A binder at this site has to satisfy several kinds of chemistry at once: acidic and basic side chains lie close to hydrophobic ones, and a short strand offers backbone hydrogen bonds. The target is NtdC, a putative oxidoreductase of the NTD biosynthesis operon from Gammaproteobacteria, and the binder is a nanobody. All structures and effects on binding here are computed, not measured.

Target sequence: MIIGIVGCGGIARAHVNALCLNPLVTGLALYDVSPDNALQLSEISSLPVTNCQDLEQLAGVSSLFLDRGPFSGRH

Starting nanobody: QVKLQESGGGLVQPGGSLRLSCASSVPVSSFYRNGWYRQAPGKQRELVAGIYRDGSTRYADSVKGRFTISRDDAKNTVFLQMNSLTTEDTAVYYCNARVRRGNVYYNYWGQGTQVTVSS

The two are predicted to dock like this:
């Protein structure tokens, strides 16, 4: 399954490391309001990564997603 | 287990209308949000319309004023009324249900229904 991560700064690196060890996870989808955060996080992944332009793109490609960042909008 | 089944797709001429239905194996009133997405060949899946538990809605700019999402709790069904169709609306349409558990959001998808707008 593909797991989405919303909010790619801070401790998201630990989440990516753990997800890359999970045999059920086949890919990641990343989104952050600051695109550089998502890009930097994608570089540590051993799984295929989709760097998403917005939340709805991420939701469209992932089985579930984690909301880890400050967010003013509805999901 | 949430199961979703779309129906109502087909071939329609430009300017025509279709109504899509999405039947749910669990009460639609229990979802955080229901949505319709579409995917044309070679393109990414995109949100078309969403409806939240409180009845508020959102639409992609390309469909505003032409498409209407609605929910019928008694029929346990979500609908997409599509009017004034153009060839650019040709896609597979997917029903989506979103369930929130804390900071995790689960997405459930139907198998999709083909909509083809062609003369």
């Amino acid at each position: 399954m593909i797991i989405g991560i919303v909010g790619c700064g801070g401790i998201a690196r630990a989440h990516v490391n753990a997800l890359c060890l999970n045999p059920l996870v086949t890919g990641l989808a990343l989104y952050d309001v600051s695109p550089d955060n998502a890009l930097q996080l994608s570089e540590i992944s051993s799984l295929p990564v989709t760097n998403c332009q917005d939340l709805e793109q991420l939701a469209g490609v992932s089985s579930l997603f984690l909301d880890r960042g400050p967010f003013s909008g509805r999901h | 287990q949430v199961k979703l089944q779309e129906s109502g797709g087909g071939l329609v001429q430009p300017g025509g209308s279709l109504r899509l239905s999405c039947a749910s194996s669990v009460p639609v009133s229990s979802f955080y949000r229901n949505g319709w997405y579409r995917q044309a060949p070679g393109k990414q899946r995109e949100l078309v319309a969403g409806i939240y538990r409180d009845g508020s809605t959102r639409y992609a700019d390309s469909v505003k004023g032409r498409f209407t999402i609605s929910r019928d709790d008694a029929k346990n069904t979500v609908f997409l009324q599509m009017n004034s169709l153009t060839t650019e609306d040709t896609a597979v349409y997917y029903c989506n249900a979103r369930v929130r558990r804390g900071n995790v959001y689960y997405n459930y998808w139907g198998q999709g229904t083909q909509v083809t707008v062609s003369s």

Residues are numbered sequentially along each chain, not by an antibody scheme. At the start, the binder's CDR3 pairs with the target's backbone from S63 to D67, while CDR1 and CDR2 meet the loop carrying R74 and H75. Framework residues and several binder arginines face the target's helix around E56. Every change is made in the binder, on the running best.

## Round 1

Predicted affinity for the R98T, Y105R variant drops sharply. In the running best, binder R98 forms a salt bridge with target E56, and both R98 and Y105 touch target F65 and H75. Threonine probably lacks the reach to replace R98, but the variant has no reliable pose to check.

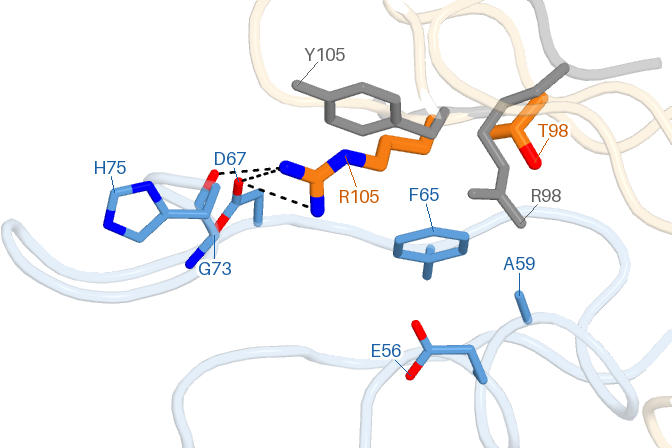
R98T and Y105R near target E56, F65 and H75, with old side chains in gray, new ones in orange and target residues in blue. Throughout, dashed lines are the polar contacts of just the one model drawn; the text follows the consensus of the predictions, so the two can differ.

## Round 2

After Y52F and R58Q, the binder is predicted to hold on more loosely than the running best. Y52 lies against target R74 and H75, and R58 pairs with target E56. The changes remove a hydroxyl and a charge, and with the new pose uncertain, either could be responsible.

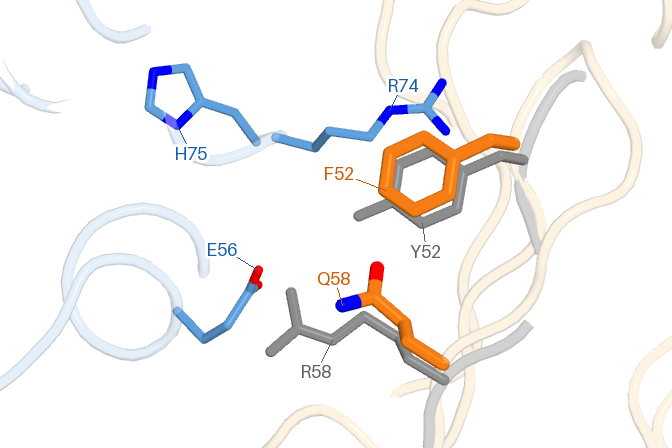
Y52F and R58Q with target E56, R74 and H75.

## Round 3

With S56E and Y105R, the binder is expected to bind about as before. The glutamate turns a hydrogen bond to target R74 into a salt bridge. R105 keeps the backbone pairing with target F65 and adds a salt bridge to D67. These gains may be offset, since binder R58 now sits near the like charge of R74 and R98 loses its hydrogen bond to target H75. Y105R is tolerated here, which points to R98T as the likelier problem in round 1.

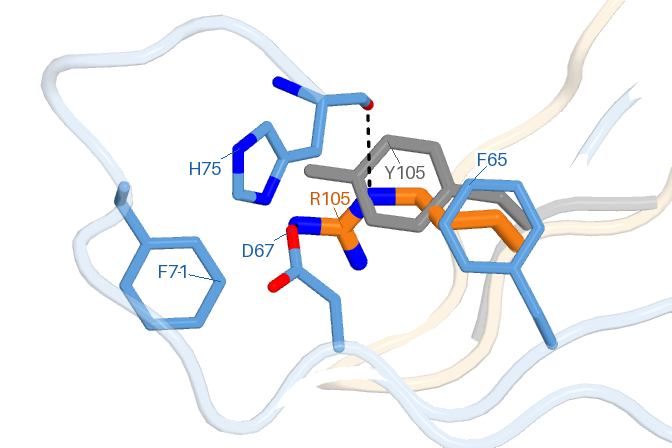
Y105R among target F65, D67, F71 and H75.

## Round 4

S56Q with Y105T gives a worse binder in the prediction. No dependable pose emerges. Threonine may be too small to cover target F65 and H75 as Y105 does, though the serine's hydrogen bond to target R74 is also at stake.

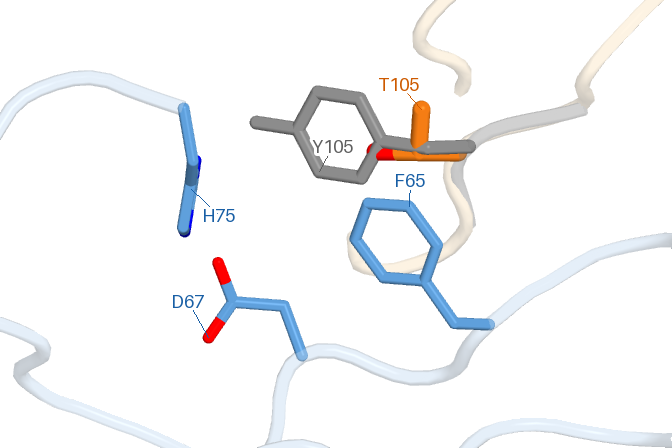
Y105T beside target F65, D67 and H75.

## Round 5

Y32F and Y105I render the modelled binder less sticky toward the target. Both tyrosines touch target H75, and Y32 also hydrogen bonds to its backbone. Losing a hydroxyl at one position and a flat ring at the other could loosen that hold, but the new placement is uncertain.

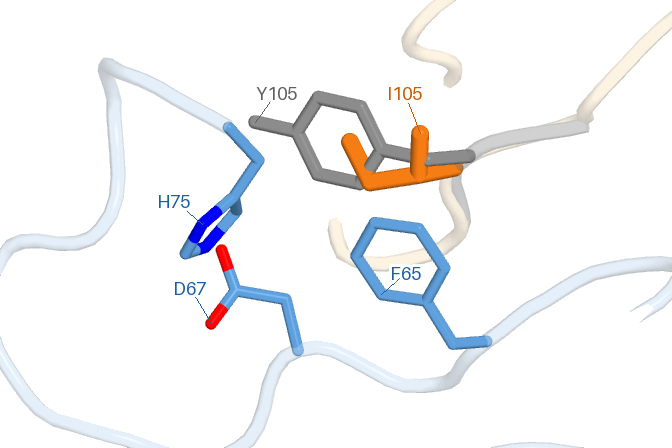
Y105I beside target F65, D67 and H75.

## Round 6

Predicted affinity for the D54E, Y106F variant stays about the same. E54 keeps the salt bridge to target R74, and F106 still rests on target L64. The acid's exact length and the tyrosine's hydroxyl both seem unimportant. Binder R98 loses its salt bridge to target E56 at no evident net cost.

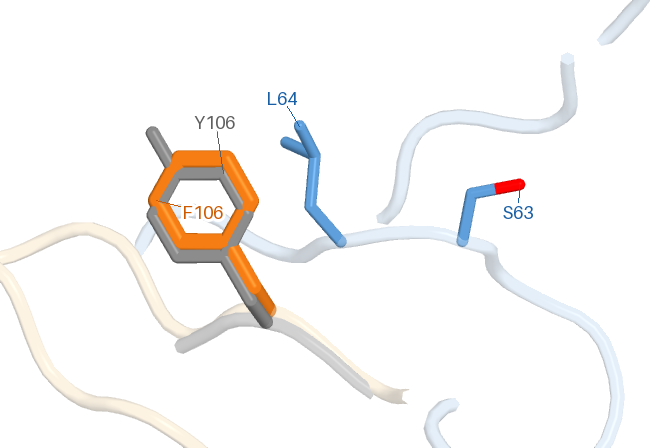
Y106F next to target S63 and L64.

## Round 7

After D54F and N107D, the computed hold is much looser than that of the running best. Phenylalanine cannot replace the salt bridge from D54 to target R74. N107 pairs with the backbone of target S63, where a new charge may be unwelcome. Without a trustworthy pose, the effects cannot be separated.

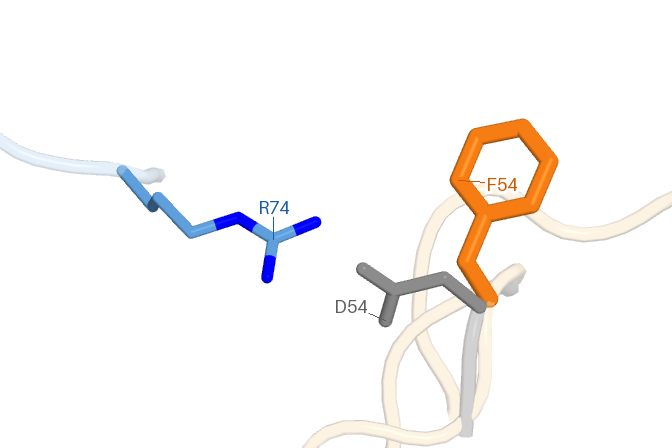
D54F near target R74, with the variant laid onto the earlier design's pose.

## Round 8

Carrying S56T and R58N, the binder is predicted to bind much as before. T56 only grazes target R74, and both N58 and binder R98 are left without salt bridges to target E56. New hydrogen bonds, from binder R33 and N107 to the backbone of target H75 and S62 respectively, may compensate. The charge at binder position 58 looks dispensable here.

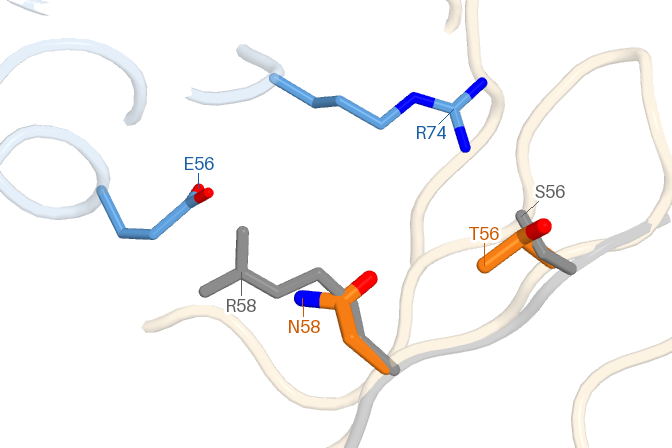
S56T and R58N with target E56 and R74.

## Round 9

S56P with Y105F brings no real change in predicted binding. Proline makes little contact with target R74, suggesting that the serine's hydrogen bond contributes little. F105 preserves the backbone pairing with target F65 and the packing on F65 and H75, so the ring appears sufficient without its hydroxyl.

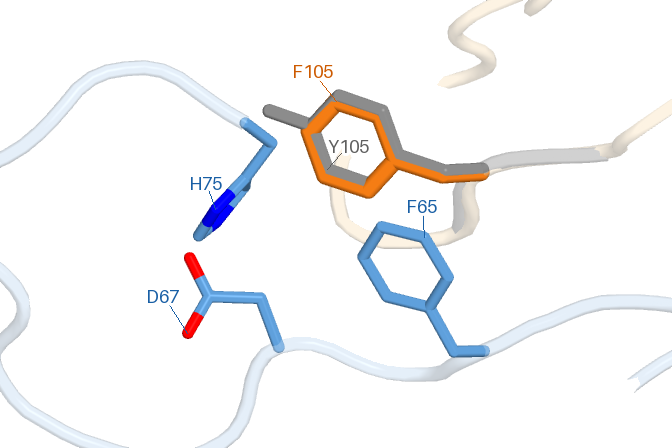
Y105F beside target F65, D67 and H75.

## Round 10

F31L and V104T make the binder less sticky in the model. F31 has no lasting target contact, whereas V104 lies against target L64 and L66. Threonine may weaken that packing without gaining a polar partner, or F31L may disturb CDR1. The pose is too uncertain to tell.

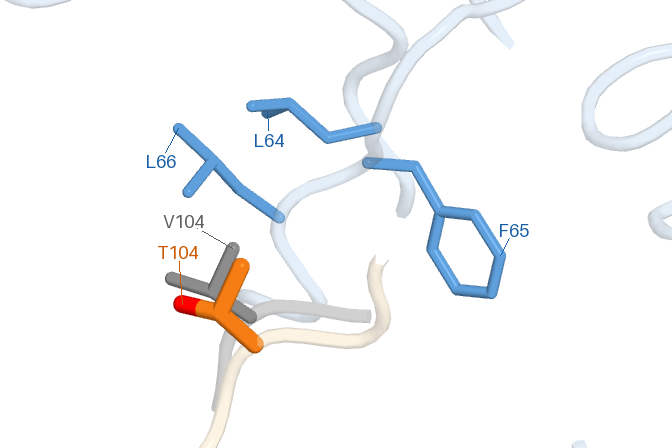
V104T near target L64, F65 and L66, with the variant laid onto the earlier design's pose.

## Round 11

Predicted affinity for the S56Y, N103R variant rises sharply, and it becomes the running best. Y56 packs against target R74 in place of the serine's hydrogen bond, and aromatic rings suit arginine's flat, charged end. R103 keeps the backbone pairing with target D67 and adds hydrogen bonds to the backbone of D67 and G69, despite the nearby positive charge of target R68. Binder R98 also gains packing on target H75, and N107 a hydrogen bond to the backbone of target A59. Both changes carry forward, and neither can be credited alone.

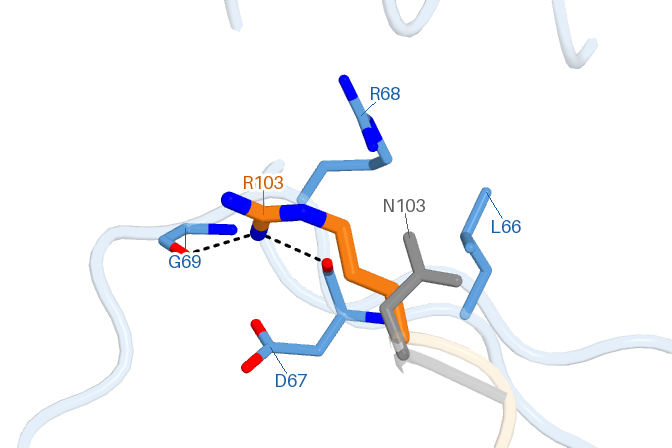
N103R alongside target L66, D67, R68 and G69.

## Round 12

After Y32F and Y105R, the binder is expected to hold on more loosely than the running best. F32 packs on target R74 and H75 but cannot hydrogen bond to the H75 backbone. R105 again pairs with target D67, while binder Y52 and R98 lose contacts with H75. Since Y105R is tolerated in round 3, the missing hydroxyl is the likelier cause.

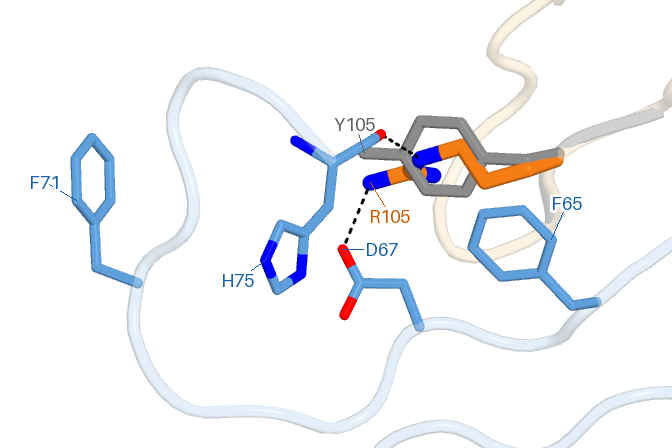
Y105R among target F65, D67, F71 and H75.

## Round 13

With Y32W and N107A, the modelled binder binds far less readily. Tryptophan is bulkier than Y32 and lacks its hydroxyl for the backbone of target H75. Alanine removes the amide of N107, which probably supplies the hydrogen bond to target A59. No convincing pose shows which matters more.

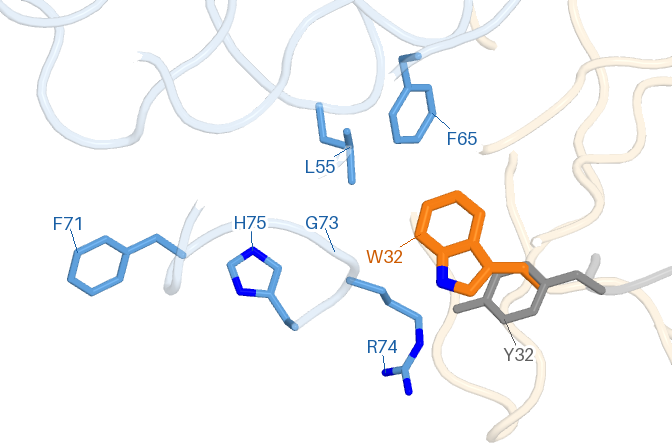
Y32W near target F65, F71, R74 and H75.

## Round 14

D54Y with Y56H gives a much worse binder by prediction. Neither new residue keeps steady contact with the target, so target R74 loses its salt bridge to D54 and its packing against Y56. Binder Y52 also leaves R74, and R103 loses its hydrogen bond to target G69. CDR2's grip on this arginine seems to support the wider interface.

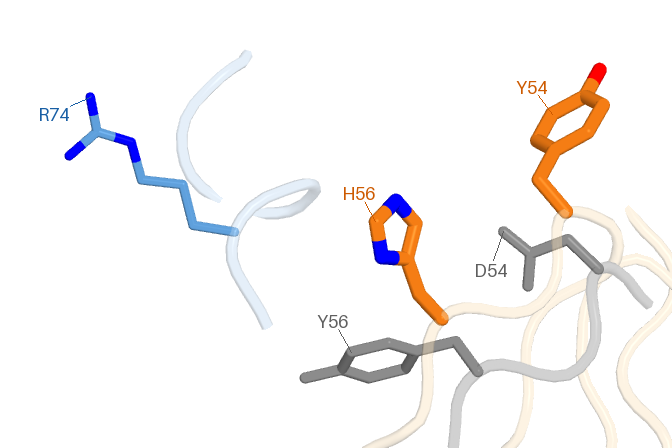
D54Y and Y56H near target R74.

## Round 15

Y32E and D54Y leave the binder far less sticky in the calculation. The pose is unresolved, but the changes remove the ring on target H75 and the acid paired with R74. An acid at binder position 32 apparently cannot make up for these losses.

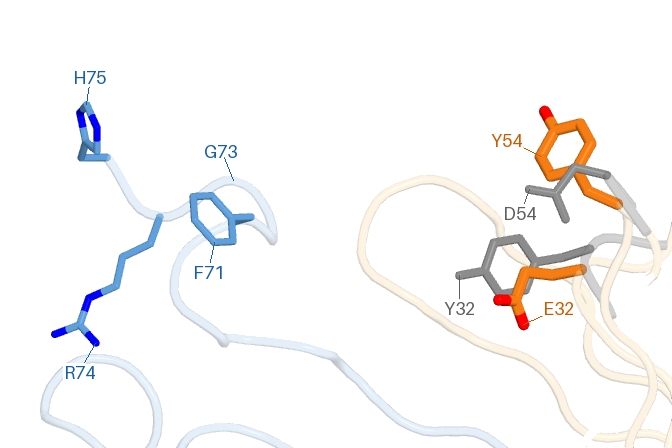
Y32E and D54Y near target F71, G73, R74 and H75.

## Round 16

Predicted affinity for the Y32L, N107P variant falls steeply. Leucine has no side-chain hydrogen bond to offer target H75. Proline lacks a backbone NH and may disrupt the pairing of position 107 with target S63. Both explanations are inferences, as no reliable pose is found.

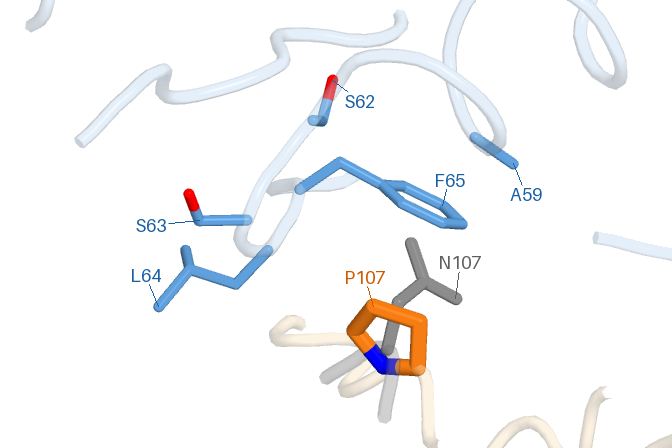
N107P near target A59, S62, S63 and L64.

## Round 17

After Y105L and Y106L, the predicted hold is looser than that of the running best. L106 still touches target L64. L105 keeps its contacts with target F65 but no longer reaches D67 or H75, which may explain the decline. Elsewhere, binder R100 gains a salt bridge to target D67 while R98 loses its own to target E56.

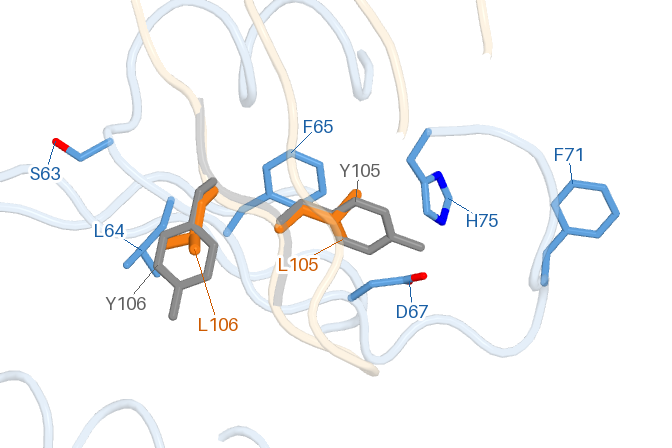
Y105L and Y106L with target L64, F65, D67 and H75.

## Round 18

With G102D and V104D, the binder is predicted to bind more readily, and this becomes the running best. Like the glycine before it, D102 makes no steady target contact. D104 trades the valine's packing on target L64 for contact with L66 and a salt bridge to R68, a charge pairing unavailable to the threonine of round 10. Binder R103 also gains a salt bridge to target D67. These complementary charges plausibly explain the gain, though D102 could help indirectly.

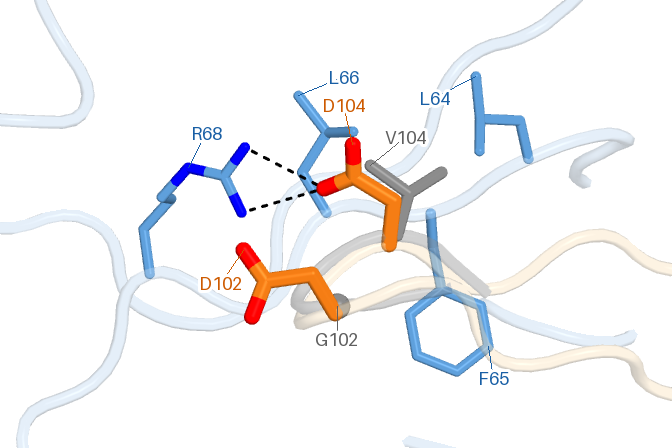
G102D and V104D near target L64, F65, L66 and R68.

## The final design

The best design overall carries S56Y, G102D, N103R and V104D. Its predicted binding is far better than that of the starting nanobody, and the modelled interface is moderately confident.

Final sequence: QVKLQESGGGLVQPGGSLRLSCASSVPVSSFYRNGWYRQAPGKQRELVAGIYRDGYTRYADSVKGRFTISRDDAKNTVFLQMNSLTTEDTAVYYCNARVRRDRDYYNYWGQGTQVTVSS

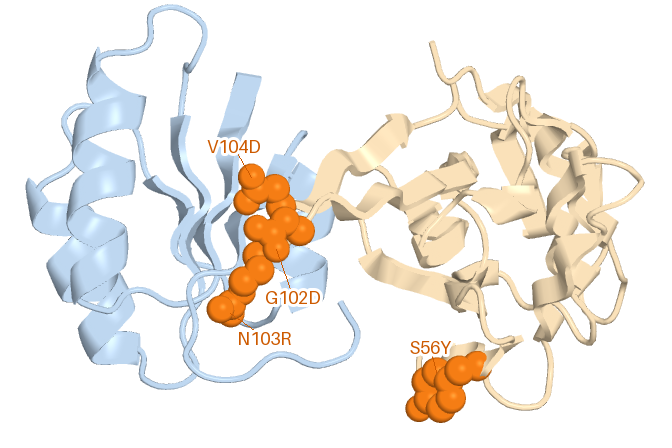
The final complex, with the target in pale blue, the binder in pale orange and side chains that differ from the start as orange spheres.

## What this target wants

The predictions favor a firm hold on target R74 and H75, though every change comes paired with another, so single-position preferences are inferred. Binder position 54 suits an acid, either aspartate or glutamate. Position 32 suits tyrosine, with both ring and hydroxyl. Y52 and Y56 add aromatic packing, although position 56 tolerates several other side chains.

Along the target's strand, the predictions favor intact backbone pairing through binder positions 103, 105 and 107. R103 and D104 complement target D67 and R68. Position 105 suits a side chain that reaches both F65 and H75, whether tyrosine, phenylalanine or, in one setting, arginine. Position 106 accepts either tyrosine or phenylalanine against target L64. Binder R98 seems worth keeping for its contacts with F65 and H75. Binder R33, Y37 and R58 serve target E56, though not every salt bridge there appears necessary.

The predictions argue against aromatics at binder position 54, shorter non-aromatic side chains at 105, and replacing Y32 or N107. An added salt bridge is not enough in itself, and the favored designs gain polar contacts while keeping the existing hold on R74 and H75.